Substitutions in a minibinder against the spore protease YyaC

The target was the spore protease YyaC from Eubacterium, possibly one domain of it.

Target sequence: MPLLCKKEYLYVNSNEPEKRFLEKLSNMILETFDGEKTVVFLCIGTDRATGDALGPLVGSYLLKNGLENVYGTVDEPVHAENLRYYIEFINKKYENSFIIAVDASLGKSEQIGGINIWKGPLHPGSGVAKVLGSVGDISITGVVNKMTINPMFQLQNTRLSLVINMAEVIGKAICRTVIY

Starting binder sequence: MSDEELFRKFGVNPDDERLLKVARSLRNSKRLSEYLRREGIEMLREILREQGPTEEQIDAFIREFLR

Modelled complex:
């Protein structure tokens, strides 16, 4: 059975993280996107806690750089309470969509700062999977803090600088691979 | 001409799913950046080199397929 590459995190503090993530993203898109679907970005989270702001920061970056079909920004976040609405909206608006989903996650201490990308929807352990099942044709997550018995406290106490650095790596790579 | 006829003309394996996905991404998408298109073409060349076509045949295939 496959030992999927899901556990090979790209750490934001490693050597050349932007170049390395761009390479992973590029290969993933080339091997999964057939060009007939409308690319849609679904950036999940809110600015109510720094650790939950990864998606919104990426989404805001994408819009600022001219990308279209972006859902989830700091000003207009996509989160657990409205995610169902946005999924239904996307399915109605686009006859065929190819969704690239971005979300924050909690993990082990040694995984903090790690960015993961895989073919397929968001996995169990993200808020999306527990609310509406799966979403995403390509999924991107960043581990913003450690998982504990009090996950909201961890999200609230996440260093914003880490989240910003991760968002820059992800956003820059997306802008270099997809155009409108 | 069909993609299958083109693959046969240049000795390209039509059953290689990775080849097909990369080739279709390059042909069908107006949303790929210039950077990603170049990376895709290089990936396509690497796959084709594994299948027997000469460099000249690879160049011709890419030119015809992405016309």

All structures and outcomes here were computed, not measured, and every statement about binding rests on a predicted score for the interface.

The first candidate was R18K/Y35D. Arg18, in the binder's second helix, had formed a salt bridge with target Glu31, and Tyr35, in its third helix, had packed against target Leu22. The pair came out behind the starting design in the prediction. No reliable pose emerged, so new contacts could not be read. A carboxylate would be a poor partner for leucine, although this candidate could not separate the two substitutions.

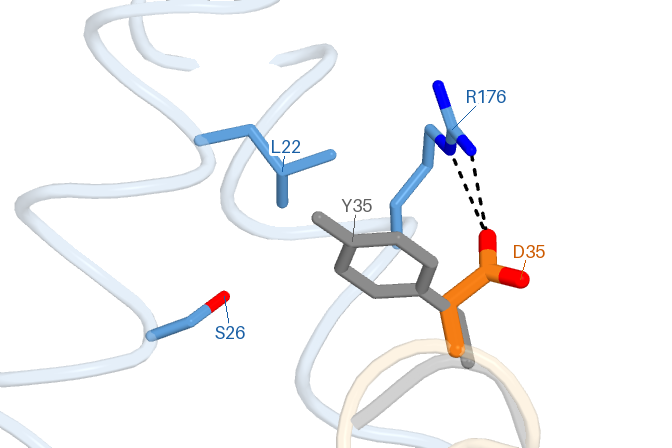
Y35D near target Leu22, Ser26 and Arg176, with the old side chain in gray, the new one in orange and target residues in blue. The close-ups each come from a single predicted structure, whose polar contacts are dashed; a bond that most other predictions lack is treated as absent in the text.

S29P/L32A changed the loop between those binder helices. Ser29 had rested against target Phe33, while Leu32 had grazed target Ile29, Leu30, Thr177 and Ile179. This candidate was inferior to the start by the score, and its placement was uncertain. Proline may have constrained the loop, or alanine may have offered too little to a largely hydrophobic patch.

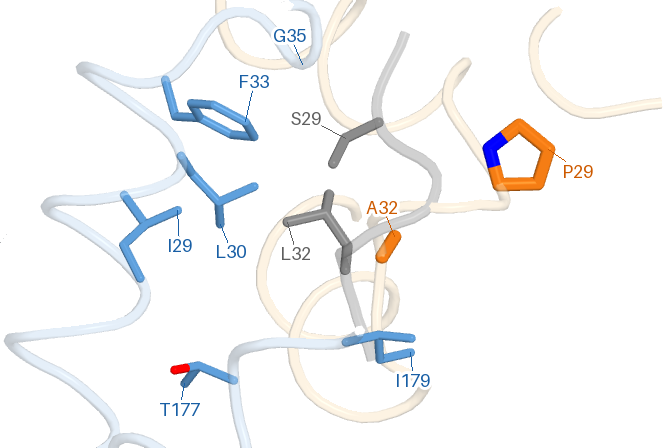
S29P/L32A with target Ile29, Leu30, Phe33, Gly35, Thr177 and Ile179.

N28Q/S29K altered the same loop. Asn28 had hydrogen-bonded to the backbone of target Asp34 and lain against target Gly35, and Ser29 had touched target Phe33. The result was expected to be a weaker binder than the start, again without a dependable pose. Both candidates that replaced Ser29 had fallen behind, but neither tested it alone.

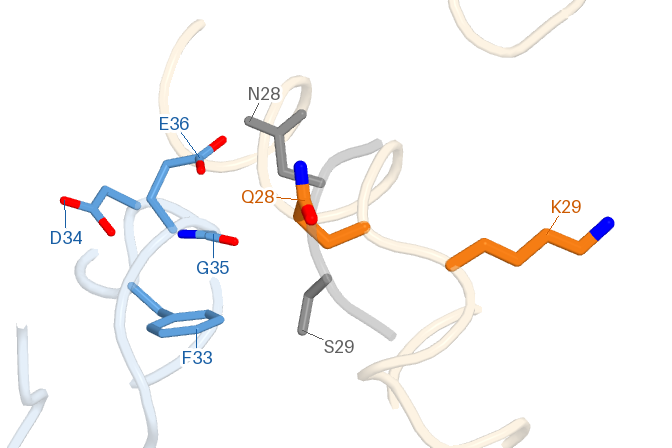
N28Q/S29K beside target Phe33, Asp34, Gly35 and Glu36.

R18K was then tried by itself, replacing the arginine paired with target Glu31. It was about level with the start by the score and was not kept. Lysine retained the salt bridge and also packed against the glutamate. Its neutrality suggested that Y35D had been the main liability in the first candidate.

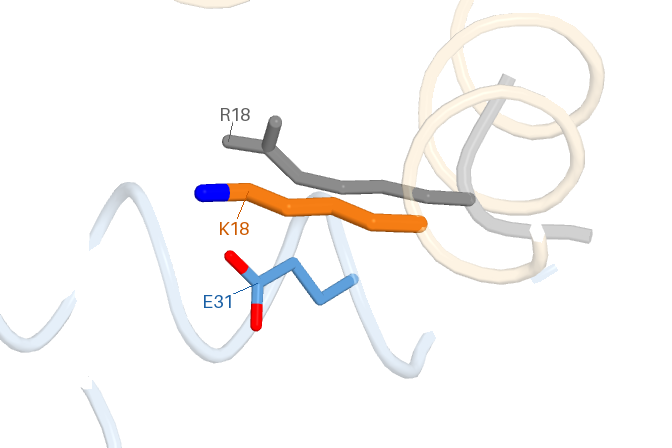
R18K opposite target Glu31.

R18L/Y35F revisited the binder residues that met target Glu31 and Leu22, respectively. The prediction barely moved, and the start remained the running best. Leu18 lay against target Glu31 without a salt bridge, and Phe35 kept the contact with target Leu22. Neither the charge at 18 nor the hydroxyl at 35 appeared essential.

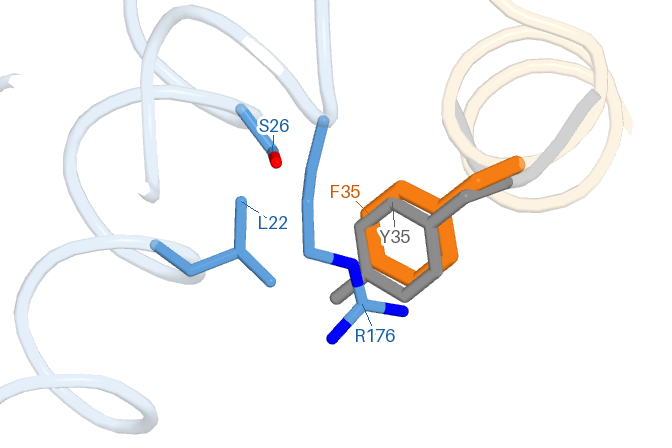
Y35F with target Leu22, Ser26 and Arg176.

E39R reversed a charge in the binder's third helix, where Glu39 had only brushed target Leu30. It came out ahead in the prediction and became the running best. Arg39 hydrogen-bonded to target Asn27 and packed against target Leu30. Its long chain probably suited this helix face by covering the leucine while reaching a polar partner. The binder's loop also shifted: Arg31 traded a backbone hydrogen bond with target Ile179 for one with target Tyr180, and Ser33 lost one with target Thr177.

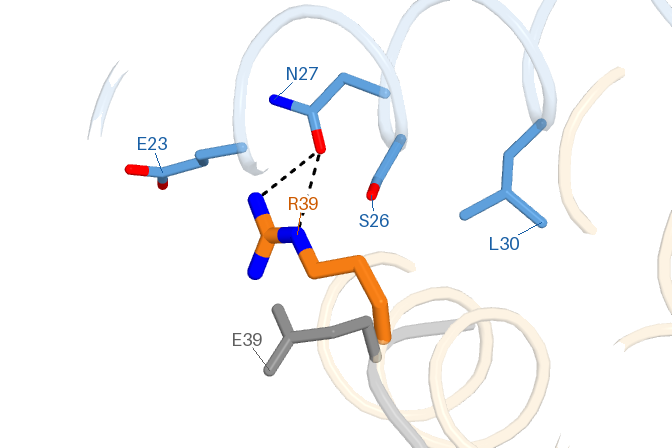
E39R near target Glu23, Ser26, Asn27 and Leu30.

R18H/S25Y changed the binder's second helix. Arg18 had paired with target Glu31, while Ser25 had packed on target Leu30 and hydrogen-bonded to the backbones of target Leu30 and Phe33. The candidate was inferior to the running best by the score. His18 merely lay against the glutamate. Tyr25 spread over target Leu30, Phe33, Asp34 and Gly35 but made neither of serine's hydrogen bonds. Since the salt bridge had seemed dispensable earlier, those bonds were the likelier loss, though this was not isolated.

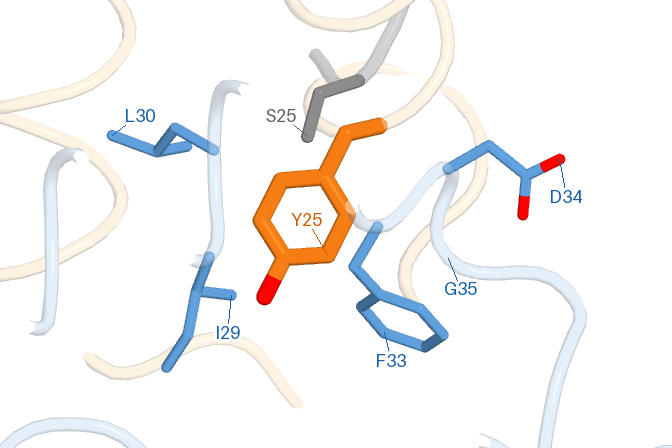
S25Y with target Ile29, Leu30, Phe33, Asp34 and Gly35.

L32Y/G40V enlarged two binder residues. Leu32, in the loop, had by then been packing on target Ile179, and Gly40, in the third helix, had hardly reached target Leu30. The candidate was expected to be a stronger binder and replaced the running best. Both new side chains packed against target Leu30, and Tyr32 also kept the contact with target Ile179. Binder Ser33 gained packing and a backbone hydrogen bond with target Val178, while binder Arg18 lost its salt bridge and Ser25 some of its contacts. Better burial of the leucine was a plausible cause, attributable to either substitution or both.

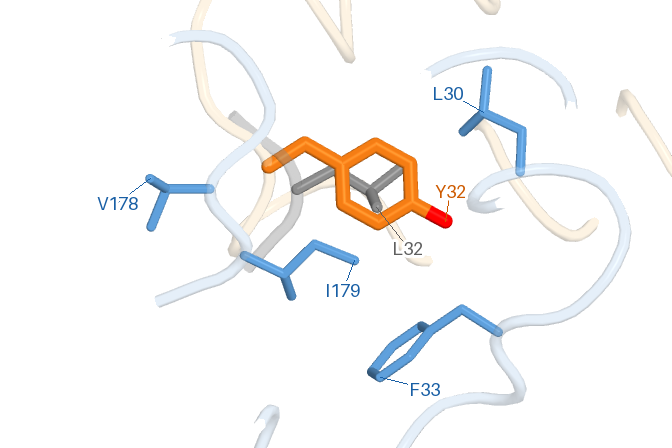
L32Y with target Leu30, Phe33, Val178 and Ile179.

R31Q/Y32F/V40G followed. Binder Arg31 had hydrogen-bonded to the backbones of target Gly35, Lys37 and Tyr180 and packed on target Ile179 and Tyr180. Tyr32 had touched target Leu30 and Ile179, and Val40 target Leu30. The combination was superior by the score and was carried forward, restoring glycine at 40.

Gln31 packed against Val39 in a target strand and hydrogen-bonded to its backbone, while its own backbone bonded to target Ile179. Phe32 settled against target Ile29, Leu30 and Phe33, and binder Arg18 regained its salt bridge. An amide suits exposed backbone and a ring without a hydroxyl suits a hydrophobic patch, but their shares of the gain were unresolved. Gly40 made little contact, so valine there was apparently unnecessary.

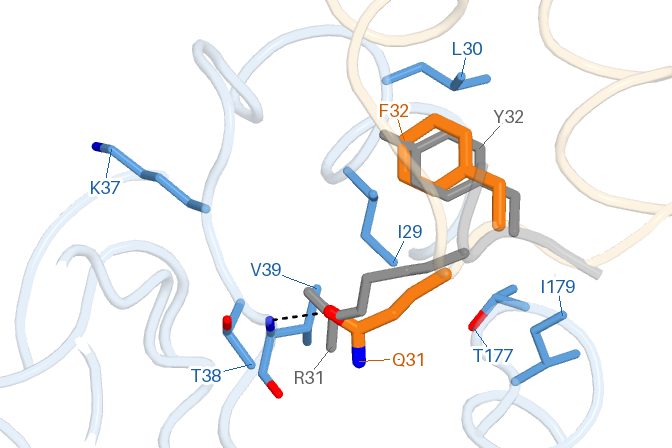
R31Q/Y32F, with the old binder laid onto the new pose, near target Ile29, Leu30, Lys37, Thr38, Val39, Thr177 and Ile179.

N28H replaced the binder loop asparagine that lay against target Gly35. The prediction was essentially unchanged, and the substitution was left out. His28 touched both Gly35 and Glu36 of the target's loop, but the added contact brought no evident benefit.

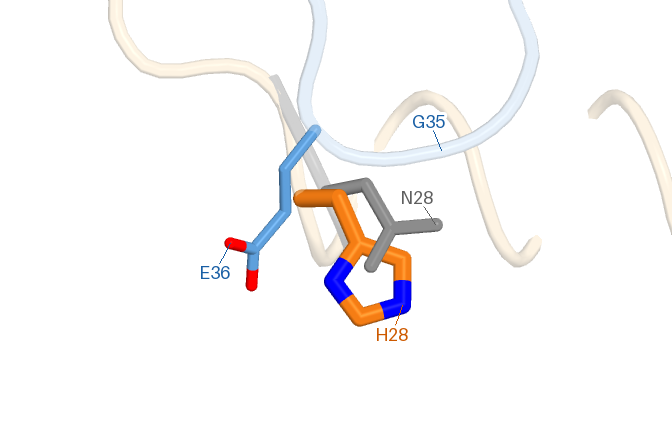
N28H beside target Gly35 and Glu36.

R24H/K30H replaced two basic binder residues. Arg24, in the second helix, had no lasting contact with the target, and Lys30, in the loop, had skimmed target Ile179. This candidate came out ahead in the prediction and became the running best. Neither histidine touched the target steadily, so their contacts did not explain the gain. An indirect effect on the loop was possible: binder Gln31 added a hydrogen bond to the backbone of target Lys37 and packing on target Thr38. Binder Ser25 also bonded to the backbone of target Phe33, while Ser29 lost contact with that residue.

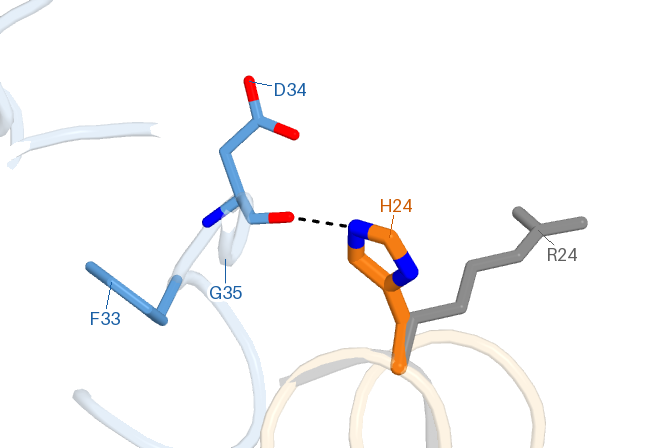
R24H with target Phe33, Asp34 and Gly35.

In N28H/Q31K/E50A, binder Asn28 had touched target Gly35, and Glu50, in the third helix, had no steady partner on the target. Gln31 had bonded to the backbones of target Lys37 and Val39 and packed on target Thr38 and Val39. The candidate was expected to be a much weaker binder. His28 gained a hydrogen bond to target Glu36 and Ala50 stayed clear, but Lys31 kept only the bond to target Lys37. Binder Phe32, Tyr35 and Leu36 each lost some packing. With N28H neutral earlier, suspicion fell on the lost strand contacts.

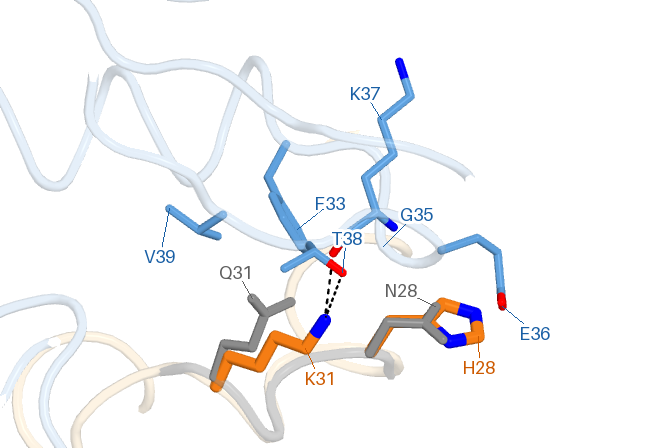
N28H/Q31K with target Phe33, Gly35, Glu36, Lys37, Thr38 and Val39.

Q31K alone tested the glutamine that held target Lys37, Thr38 and Val39. It fell far behind the running best in the prediction. Lys31 made only a backbone hydrogen bond with target Ile179, and binder Arg18, Ser33 and Tyr35 lost contacts too. Glutamine can both donate and accept hydrogen bonds, whereas lysine's side chain only donates, which may explain its poor fit at the strand. This substitution was enough to account for a large drop like the preceding one.

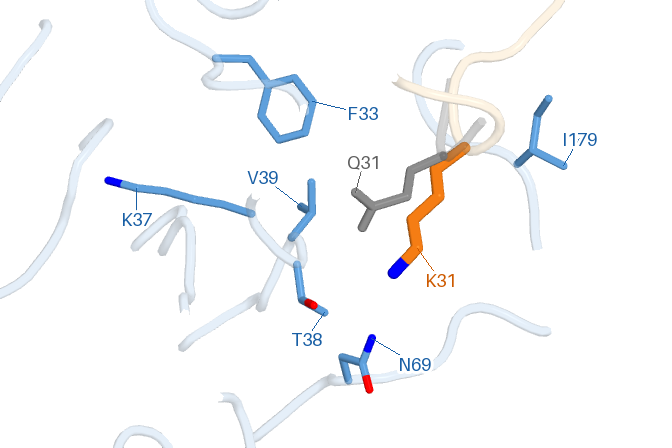
Q31K near target Phe33, Lys37, Thr38, Val39, Asn69 and Ile179.

S25Y/M43T changed one residue in each contacting binder helix. Ser25 had bonded to the backbones of target Leu30 and Phe33, and Met43 had lain across target Asn27, Leu30 and Glu31. The pair was greatly inferior by the score. Tyr25 packed on target Leu30 and Phe33 without the hydrogen bonds, and the shorter Thr43 scarcely reached target Leu30. Binder Arg18 lost its hold on target Glu31, and binder Phe32 left target Leu30 while gaining target Val39. Added bulk at 25 and lost reach at 43 could both have contributed.

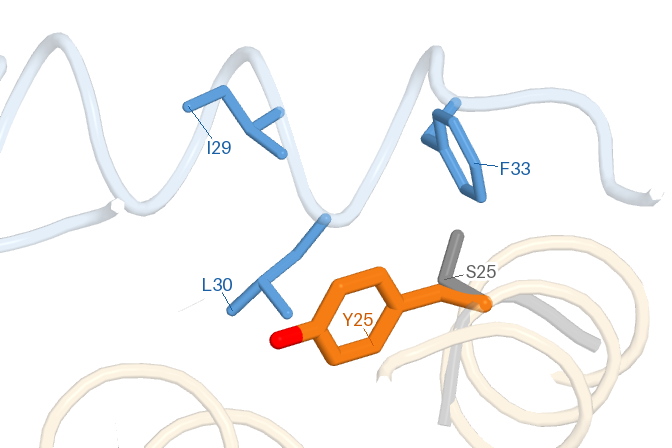
S25Y with target Ile29, Leu30 and Phe33.

F32L returned the starting residue to the binder loop, where phenylalanine had packed on target Ile29, Leu30 and Phe33. A much weaker binder was predicted. Leu32 retained only target Phe33. Hydrophobicity alone was apparently insufficient, and the broader ring seemed necessary to span the patch.

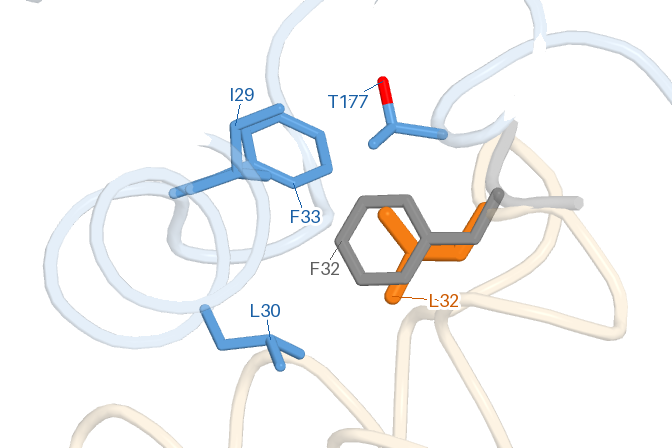
F32L with target Ile29, Leu30, Phe33 and Thr177.

Q31K/F32L replaced both the glutamine at the target's strand and the ring on its hydrophobic patch. It came out well behind in the prediction, by a large margin. Lys31 bonded only to the backbone of target Gly35, and Leu32 touched only target Phe33. Neither substitution rescued the other.

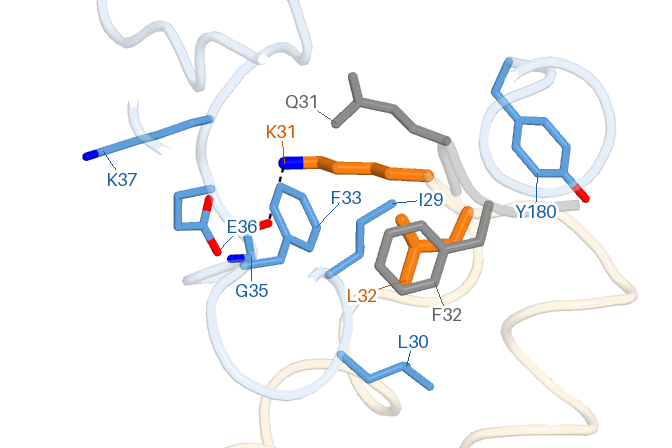
Q31K/F32L with target Ile29, Leu30, Phe33, Gly35, Glu36, Lys37 and Tyr180.

N28H/Q31K/Y35V replaced binder Asn28 at target Gly35, Gln31 at target Lys37 through Val39, and Tyr35, which had packed on target Leu22 and Arg176. By the score, this candidate was far inferior to the running best. His28 and Val35 only grazed their predecessors' partners, and Lys31 lay against target Tyr180 instead of the strand. Valine was probably too short for its site, but Q31K alone had already caused a large drop, so its cost could not be judged.

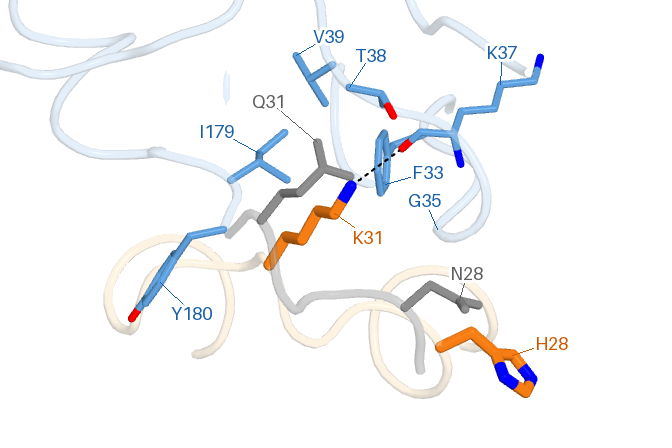
N28H/Q31K with target Phe33, Gly35, Lys37, Thr38, Val39, Ile179 and Tyr180.

The best design overall carried R24H/K30H/R31Q/L32F/E39R. It was far superior to the start by the score, with a confidently predicted interface.

Final binder sequence: MSDEELFRKFGVNPDDERLLKVAHSLRNSHQFSEYLRRRGIEMLREILREQGPTEEQIDAFIREFLR

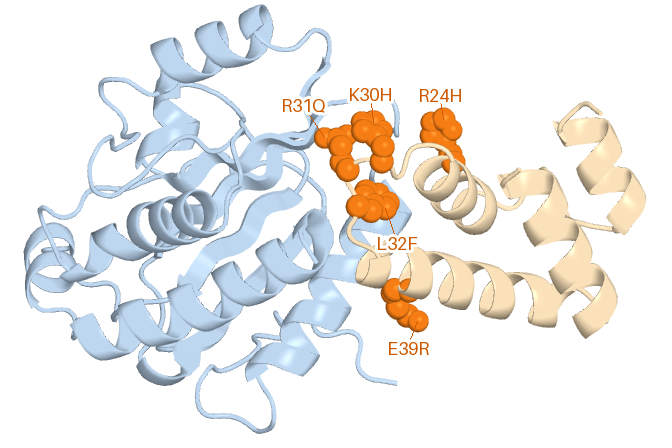
The whole final complex, with the target in pale blue, the binder in pale orange and side chains that differ from the start as orange spheres.

For this target, the predictions favored a binder that covered the hydrophobic patch around target Leu30 and hydrogen-bonded to the exposed backbone beside it. The clearest preferences were glutamine at binder position 31, against target Lys37 through Val39, and phenylalanine at 32, across target Ile29, Leu30 and Phe33. Arginine was favored over glutamate at 39, where it reached target Asn27 and Leu30.

The favored design also kept a small hydrogen-bonding serine at 25, an aromatic ring at 35 against target Leu22, and methionine at 43 along the target helix, though these were tested only in combinations. Binder Ser33, bonded to the backbones of target Arg176 and Thr177, and binder Leu36, packed on target Ser26, Ile29, Leu30 and Thr177, were never varied. Positions 18 and 28 tolerated some change, and the histidines at 24 and 30 helped as a pair for unclear reasons.

The predictions argued most firmly against lysine at 31 and leucine at 32. Less directly, they disfavored aspartate at 35, tyrosine at 25, a short side chain at 43, and proline or lysine at 29.